Researcher: The target is Secreted protein, possibly one domain of it: MTCRLAKWRVRLHVERTRHVDCSAPDPSGALDDAYEYDIYRFVDGERCLIARSYIDTPREAHFLSMEIAGKSRLLKDADLLDPLWLFAQAQLRREGKLQLCWLSGRDNGYEPVPADSTSLE

The starting minibinder is: ERRREEILERLEEDLARKGRRARRSGDSEAEALVARARRRISRFRGVDDGIFALLMDQVLHFKRRIR

Predicted starting complex, target first:
């Protein structure tokens, strides 16, 4: 029972890196932008699901893309059922990232990730 | 690729709409933010899907500052 989860989860892991993006000041001396965020890489062998969470919206995370054998692609609806994506949702929710969305490209660019539970009010 | 072009077209239309609203209301700060967002979109050309997603996410996050 628990061995089954441990066996396949040994290949699954998460890598989190903190980033600060500062645009170089333009010739006028004004800073363009400064962004601070975490990048999450949810890894299953050659597959890697990418998400980002900005420090100024700490309860949100945005799923962005899938990388397979070094080649990136945009996410699609079928990916929502991928075990790697389900694993990633659980990891992010455990960290308090309860407002999950993904870059679908429709409407305003994002769509909410369906929740398994809606106990948040 | 055609999906990306549709995404970019919708973003450009939304930004153009926000720019017109900012001009009508005299909100020069919003107008400057819209112009900055539109300049960033040029960086989307010729990049792979991973970089595209990162850049798009950054523009969408920046866009939340525009009223």

Modeller: All structures and binding effects here are computed predictions, so experiments might show something different.

Researcher: The first design changes binder Phe52 to Tyr, in helix 3, where the phenylalanine rests against target Leu74. What happens?

Modeller: The change is predicted to diminish binding. Tyrosine still meets target Leu74, but binder Arg3 and Arg4 lose contacts, while binder Arg36 and Arg40 gain polar ones. The added hydroxyl may suit this nonpolar spot poorly and shift the binder. The starting design remains the baseline.

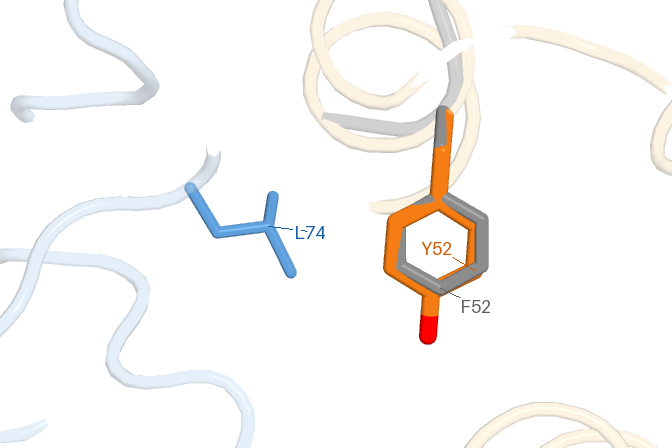
Binder Phe52 to Tyr beside target Leu74, with the old side chain gray, the new one orange and target residues blue. Dashes in these pictures mark polar contacts in a single prediction; the discussion ignores those that don't recur across predictions.

Researcher: What about binder Arg40 to Lys with Ala53 to Arg? Arg40, in helix 2, forms a salt bridge with target Asp33 and a hydrogen bond to target Tyr35. Ala53, in helix 3, sits against target Leu64.

Modeller: Predicted binding is greatly diminished, and the binder has no reliable placement. Arginine may be too large for the space alanine fills, but the effects of the two changes cannot be separated.

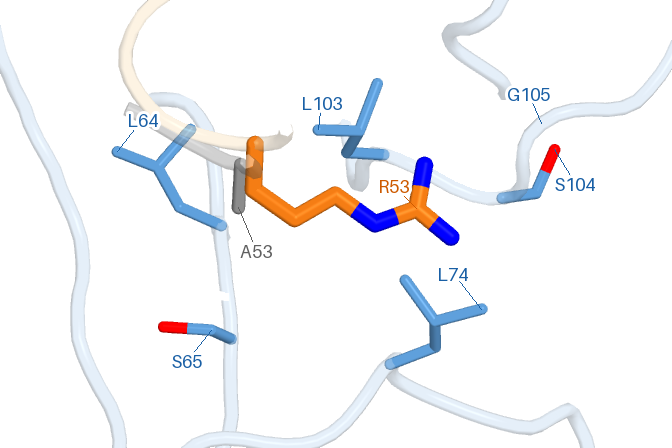
Binder Ala53 to Arg, with target residues including Leu64, Leu74 and Leu103.

Researcher: Next come binder Ile7 to His and His61 to Lys. Ile7, in helix 1, touches target Gly105. His61, in helix 3, lies against the target's Tyr35 and Tyr54 and hydrogen-bonds to its Asp56.

Modeller: Together they are predicted to boost binding, and both enter the baseline. His7 spreads across target Leu103, Ser104 and Gly105, while Lys61 touches target Tyr54 and forms a salt bridge with target Asp56. Broader packing and charge pairing may outweigh the contacts lost by binder Arg3 and Arg4, though this design alone cannot divide the credit.

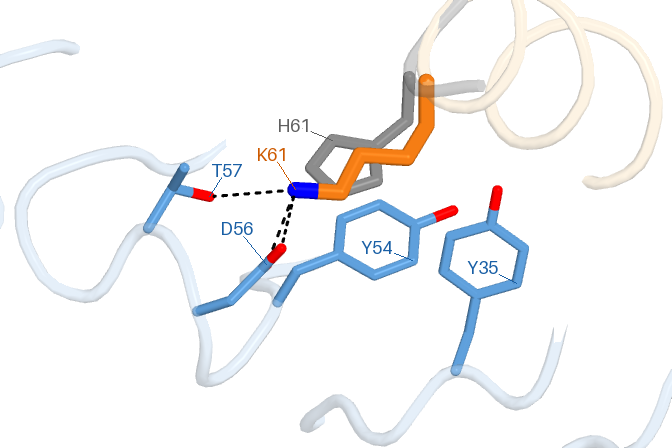
Binder His61 to Lys among target Tyr35, Tyr54, Asp56 and Thr57.

Researcher: How do binder Met56 to Trp and Gln58 to Val fare? Both are in helix 3, where Met56 contacts target Leu103 and Gln58 grazes target Tyr35, Arg52 and Tyr54.

Modeller: The pair is expected to diminish binding sharply. No dependable bound arrangement emerges, so the new contacts are unknown. Tryptophan could crowd the interface, and valine is a poorer helix former than glutamine, so either might contribute.

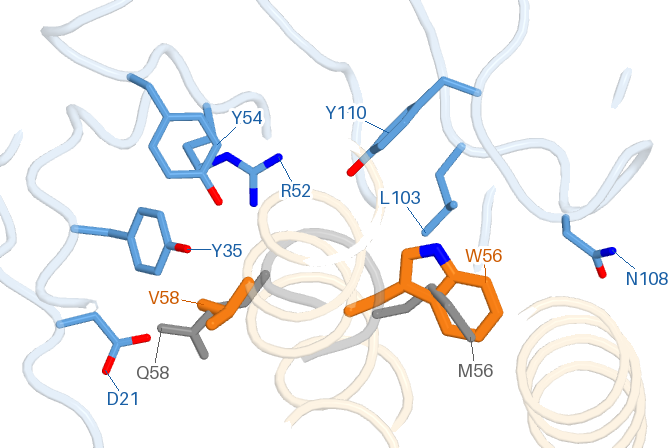
Binder Met56 to Trp and Gln58 to Val, with target residues including Tyr35, Arg52, Tyr54 and Leu103.

Researcher: Binder Arg10, in helix 1, only brushes target Gly105 and Asp107. What does Arg10 to Val do?

Modeller: It boosts predicted binding and is carried into the baseline. Valine makes only faint contact with target Gly105, Arg106, Asp107 and Gly109, so packing does not explain the gain. Removing a long, positive side chain near target Arg106 may help.

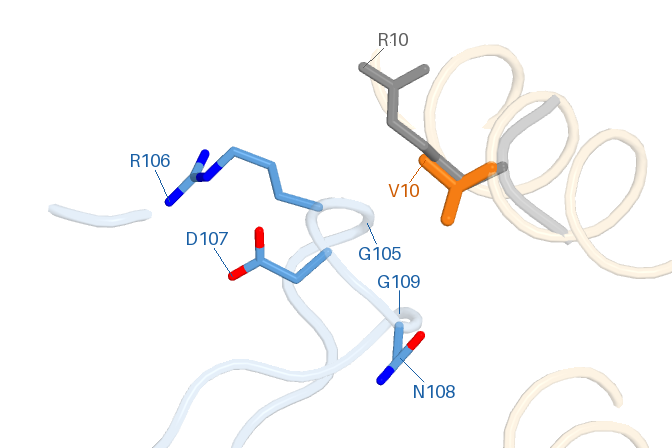
Binder Arg10 to Val beside the target loop from Gly105 to Gly109.

Researcher: And binder Glu6 to Gln, in the same helix? The glutamate just reaches target Gly105.

Modeller: Computed binding is essentially unchanged, so the baseline keeps Glu6. Glutamine has the same marginal contact, suggesting that the charge matters little here. Added packing by binder Val10 and Leu54 brings no evident benefit.

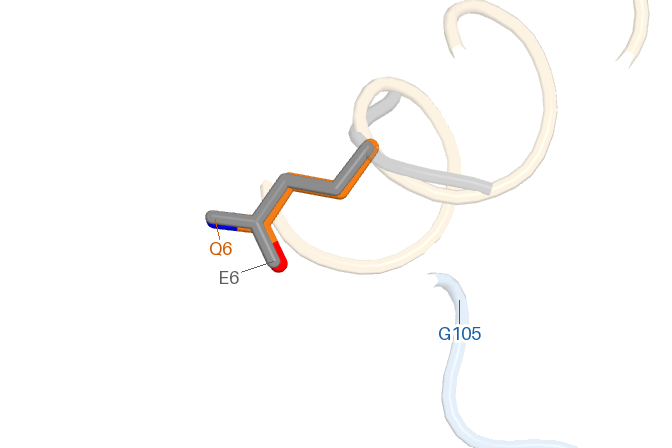
Binder Glu6 to Gln near target Gly105.

Researcher: Binder Ile51, in helix 3, has no consistent contact with the target. What follows from Ile51 to Glu?

Modeller: The prediction is about the same, and Ile51 stays. Glutamate finds no lasting partner either, which probably explains why such different chemistry is tolerated.

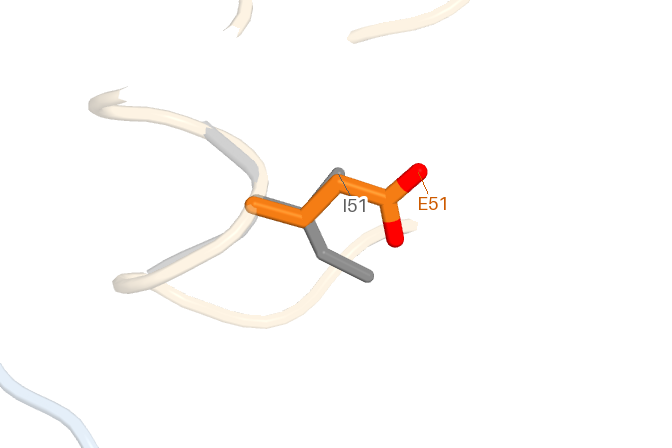
Binder Ile51 to Glu, with no target residue close enough to show.

Researcher: What about binder Leu54 to Arg, also in helix 3? The leucine's backbone hydrogen-bonds to target Arg52.

Modeller: This is predicted to diminish binding. Arginine makes a hydrogen bond to target Tyr37, but the backbone bond is gone. Placing another positive charge near target Arg52 may also be unfavorable.

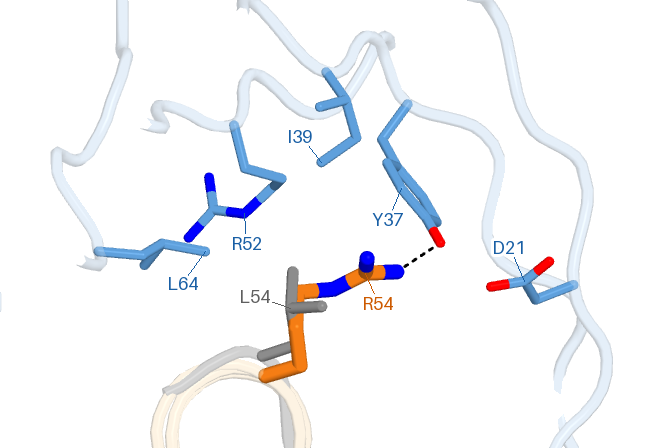
Binder Leu54 to Arg, with target residues including Tyr37, Ile39 and Arg52.

Researcher: Suppose the only change is binder Lys61 to His, restoring the starting residue. In the baseline, lysine lies against target Tyr35 and Tyr54 and pairs with target Asp56.

Modeller: Modelled binding diminishes. Histidine retains both tyrosine contacts, but offers target Asp56 a hydrogen bond in place of the salt bridge. Binder Arg3 regains a bond to the target backbone, without making up the difference. Since histidine is mostly neutral, lysine's charge is the likely advantage.

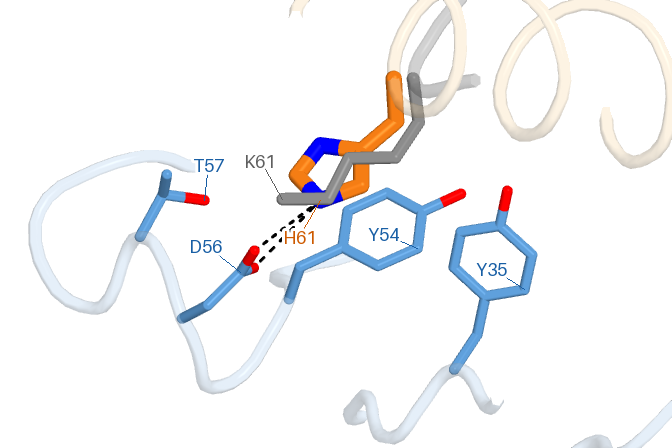
Binder Lys61 to His beside target Tyr35, Tyr54, Asp56 and Thr57.

Researcher: Another design combines binder Val10 to Arg with Leu54 to Ala. Val10 skims the target loop around Gly105, and Leu54 has its backbone bond to target Arg52.

Modeller: That combination is predicted to diminish binding markedly. Arg10 still only skims the loop, and Ala54 loses the bond and scarcely reaches target Arg52, although binder Asp57 gains packing against target Tyr54. The earlier preference for valine suggests that Arg10 contributes to the loss, but alanine's share is unknown.

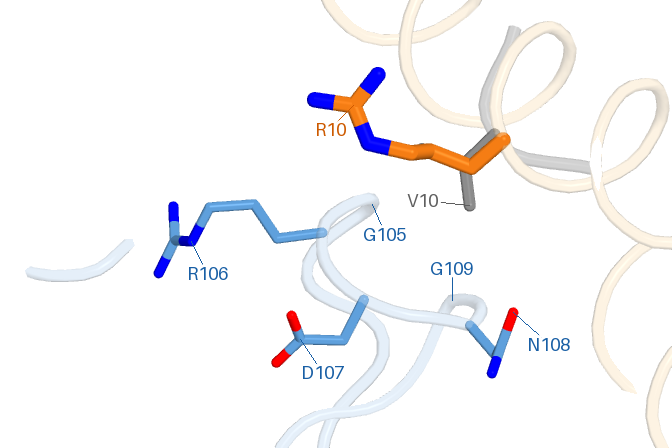
Binder Val10 to Arg alongside target residues Gly105 to Gly109.

Researcher: Binder Asp49, in helix 3, sits against target Arg73 and Leu74. How does Asp49 to Trp fare?

Modeller: It severely diminishes predicted binding, leaving the binder's position on the target uncertain. The bulky ring may not fit, and the change also removes a negative charge near target Arg73.

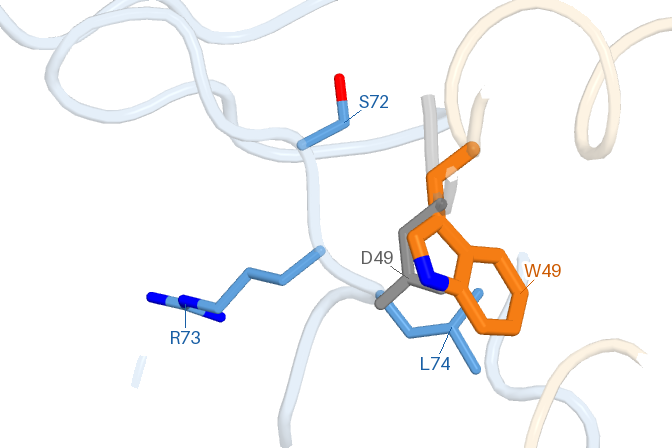
Binder Asp49 to Trp near target Ser72, Arg73 and Leu74.

Researcher: What about binder His7 to Ile, another return to a starting residue? Histidine contacts target Leu103, Ser104 and Gly105.

Modeller: Binding is expected to diminish greatly. Isoleucine keeps only the contact with target Gly105. This isolates the value of His7, whose flat, polar ring probably lies along this stretch better than a branched hydrocarbon does.

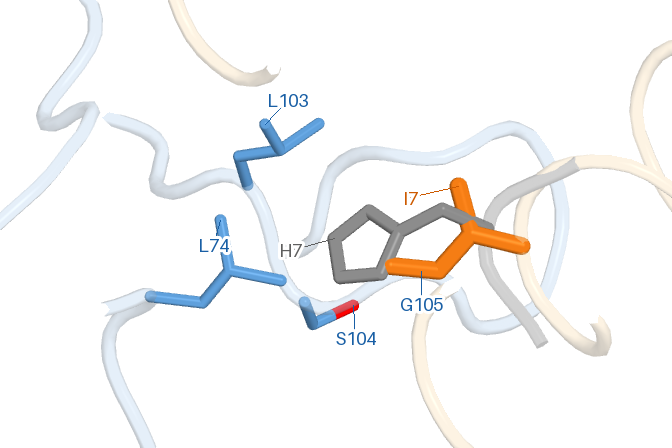
Binder His7 to Ile with target Leu74, Leu103, Ser104 and Gly105.

Researcher: How does binder Phe52 to Tyr behave on the current baseline? Phenylalanine still rests against target Leu74.

Modeller: Here it is predicted to diminish binding steeply. Tyrosine keeps that contact, but binder His7 loses target Leu103 and Ser104, and binder Arg65 loses its salt bridge to target Asp33. In both backgrounds the losses appear elsewhere, suggesting that the hydroxyl alters how the whole binder sits.

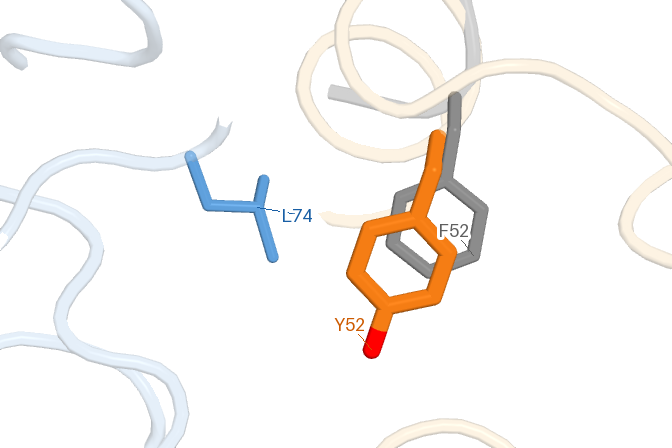
Binder Phe52 to Tyr next to target Leu74.

Researcher: And binder Lys61 to Phe, replacing the lysine that meets target Tyr35, Tyr54 and Asp56?

Modeller: The prediction is diminished binding. The ring lies against target Tyr54, Asp56 and Thr57, but gives up target Tyr35 and cannot form a salt bridge. As with histidine, aromatic packing seems a poor substitute for positive charge.

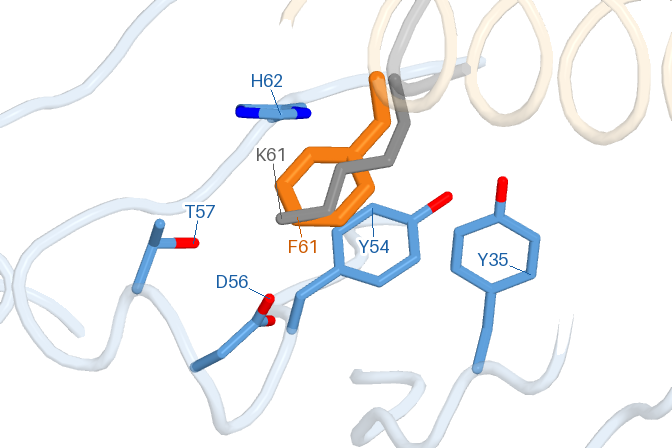
Binder Lys61 to Phe among target Tyr35, Tyr54, Asp56, Thr57 and His62.

Researcher: Binder Arg65, near the end of helix 3, forms a salt bridge with target Asp33. What does Arg65 to Leu do?

Modeller: Predicted binding holds about level, and the baseline keeps arginine. Leucine has no stable target contact, while binder His7 gains a hydrogen bond to the backbone of target Gly105. The bridge may be dispensable because binder Arg36 and Arg40 pair with the same aspartate.

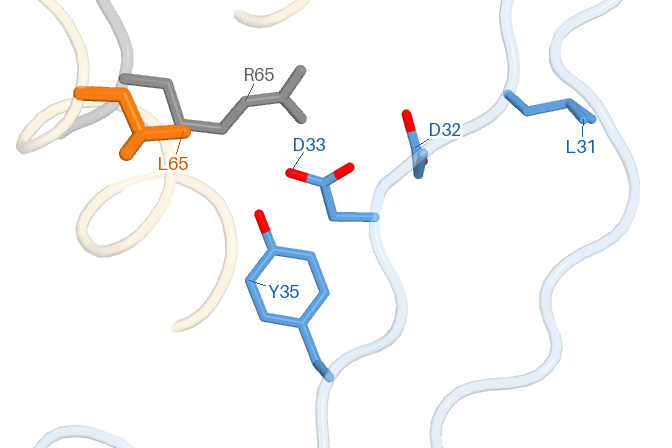
Binder Arg65 to Leu with target Leu31, Asp32, Asp33 and Tyr35.

Researcher: What of binder Arg36 to Ala, in helix 2? That arginine bridges to target Asp26 and Asp33.

Modeller: Little change in binding is expected, so Arg36 stays. Alanine loses both bridges and settles against target Leu31. That packing may compensate, or the bridges may add little, as is common for charge pairs exposed to water.

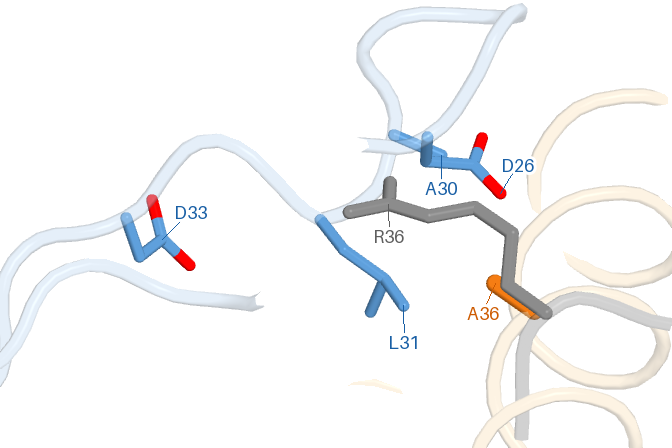
Binder Arg36 to Ala near target Asp26, Ala30, Leu31 and Asp33.

Researcher: Consider binder Arg4 to Tyr with Glu6 to Asn, in helix 1. The old residues lightly touch target Leu74 and Gly105, respectively.

Modeller: These changes are predicted to diminish binding substantially. Tyr4 still grazes target Leu74, Asn6 has no persistent contact, and binder His7 gains a bond to the backbone of target Gly105. The contacts do not explain so large a loss, and neither change can be singled out.

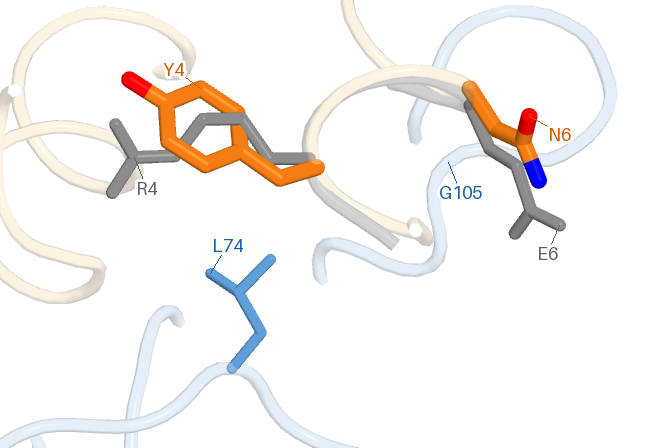
Binder Arg4 to Tyr and Glu6 to Asn with target Leu74 and Gly105.

Researcher: How about binder Arg3 to Gln with Glu6 to Gln? In helix 1, Arg3 makes glancing contact with target Leu74, as Glu6 does with target Gly105.

Modeller: Modelled binding is much the same, so neither is kept. Both glutamines sit more firmly against those partners, Gln3 hydrogen-bonds to the backbone of target Leu75, and binder Val10 gains packing against target Arg106. However, binder Lys61 loses its packing with target Tyr35 and binder Arg65 loses its salt bridge, so gains and losses may cancel.

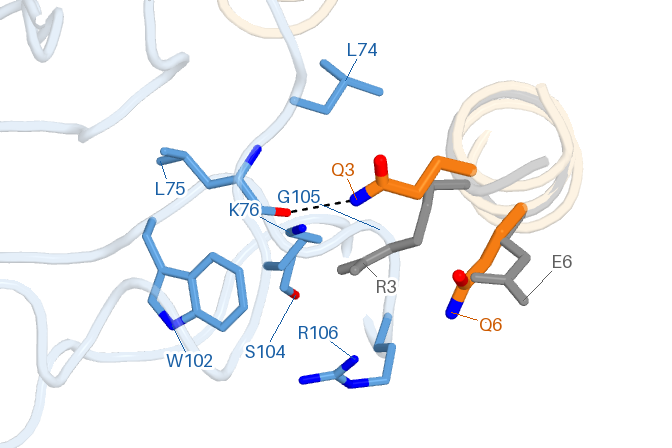
Binder Arg3 to Gln and Glu6 to Gln, with target residues including Leu74, Leu75 and Gly105.

Researcher: Which design is best overall?

Modeller: It is the baseline carrying binder Ile7 to His, Arg10 to Val and His61 to Lys. Together these are predicted to boost binding over the start, and the interface is modelled with confidence. Its sequence is: ERRREEHLEVLEEDLARKGRRARRSGDSEAEALVARARRRISRFRGVDDGIFALLMDQVLKFKRRIR

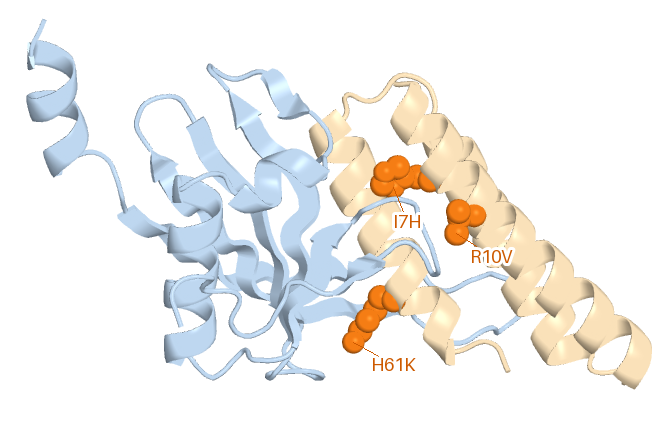
The whole complex, with the target pale blue, the binder pale orange and the changed binder side chains His7, Val10 and Lys61 as orange spheres.

Researcher: So what does this target want from a binder?

Modeller: The predictions favor an interface carried by helix 3, with support from helix 1. The clearest preferences are a positive lysine at binder position 61 for target Asp56, histidine at 7 along target Leu103 to Gly105, phenylalanine over tyrosine at 52 against target Leu74, and valine over arginine at 10.

In the modelled core, binder Asp57 pairs with target Arg52 and hydrogen-bonds to target Tyr54, His62 and Tyr110. The binder's nonpolar Ala53, Met56 and Leu60 cover target Leu64, Leu103 and Tyr110, respectively. None of these four is changed alone, so their roles rest mainly on the structure. Binder arginines meet the target's acidic Asp26, Asp33 and Glu60, although binder Arg36 and Arg65 can each be replaced at little predicted cost.

The predictions disfavor tryptophan at binder position 49, arginine at 54, and histidine or phenylalanine at 61. Paired changes also suggest caution with bulky residues at 53 and 56, and with altering 4 and 6 together, however slight their contacts look.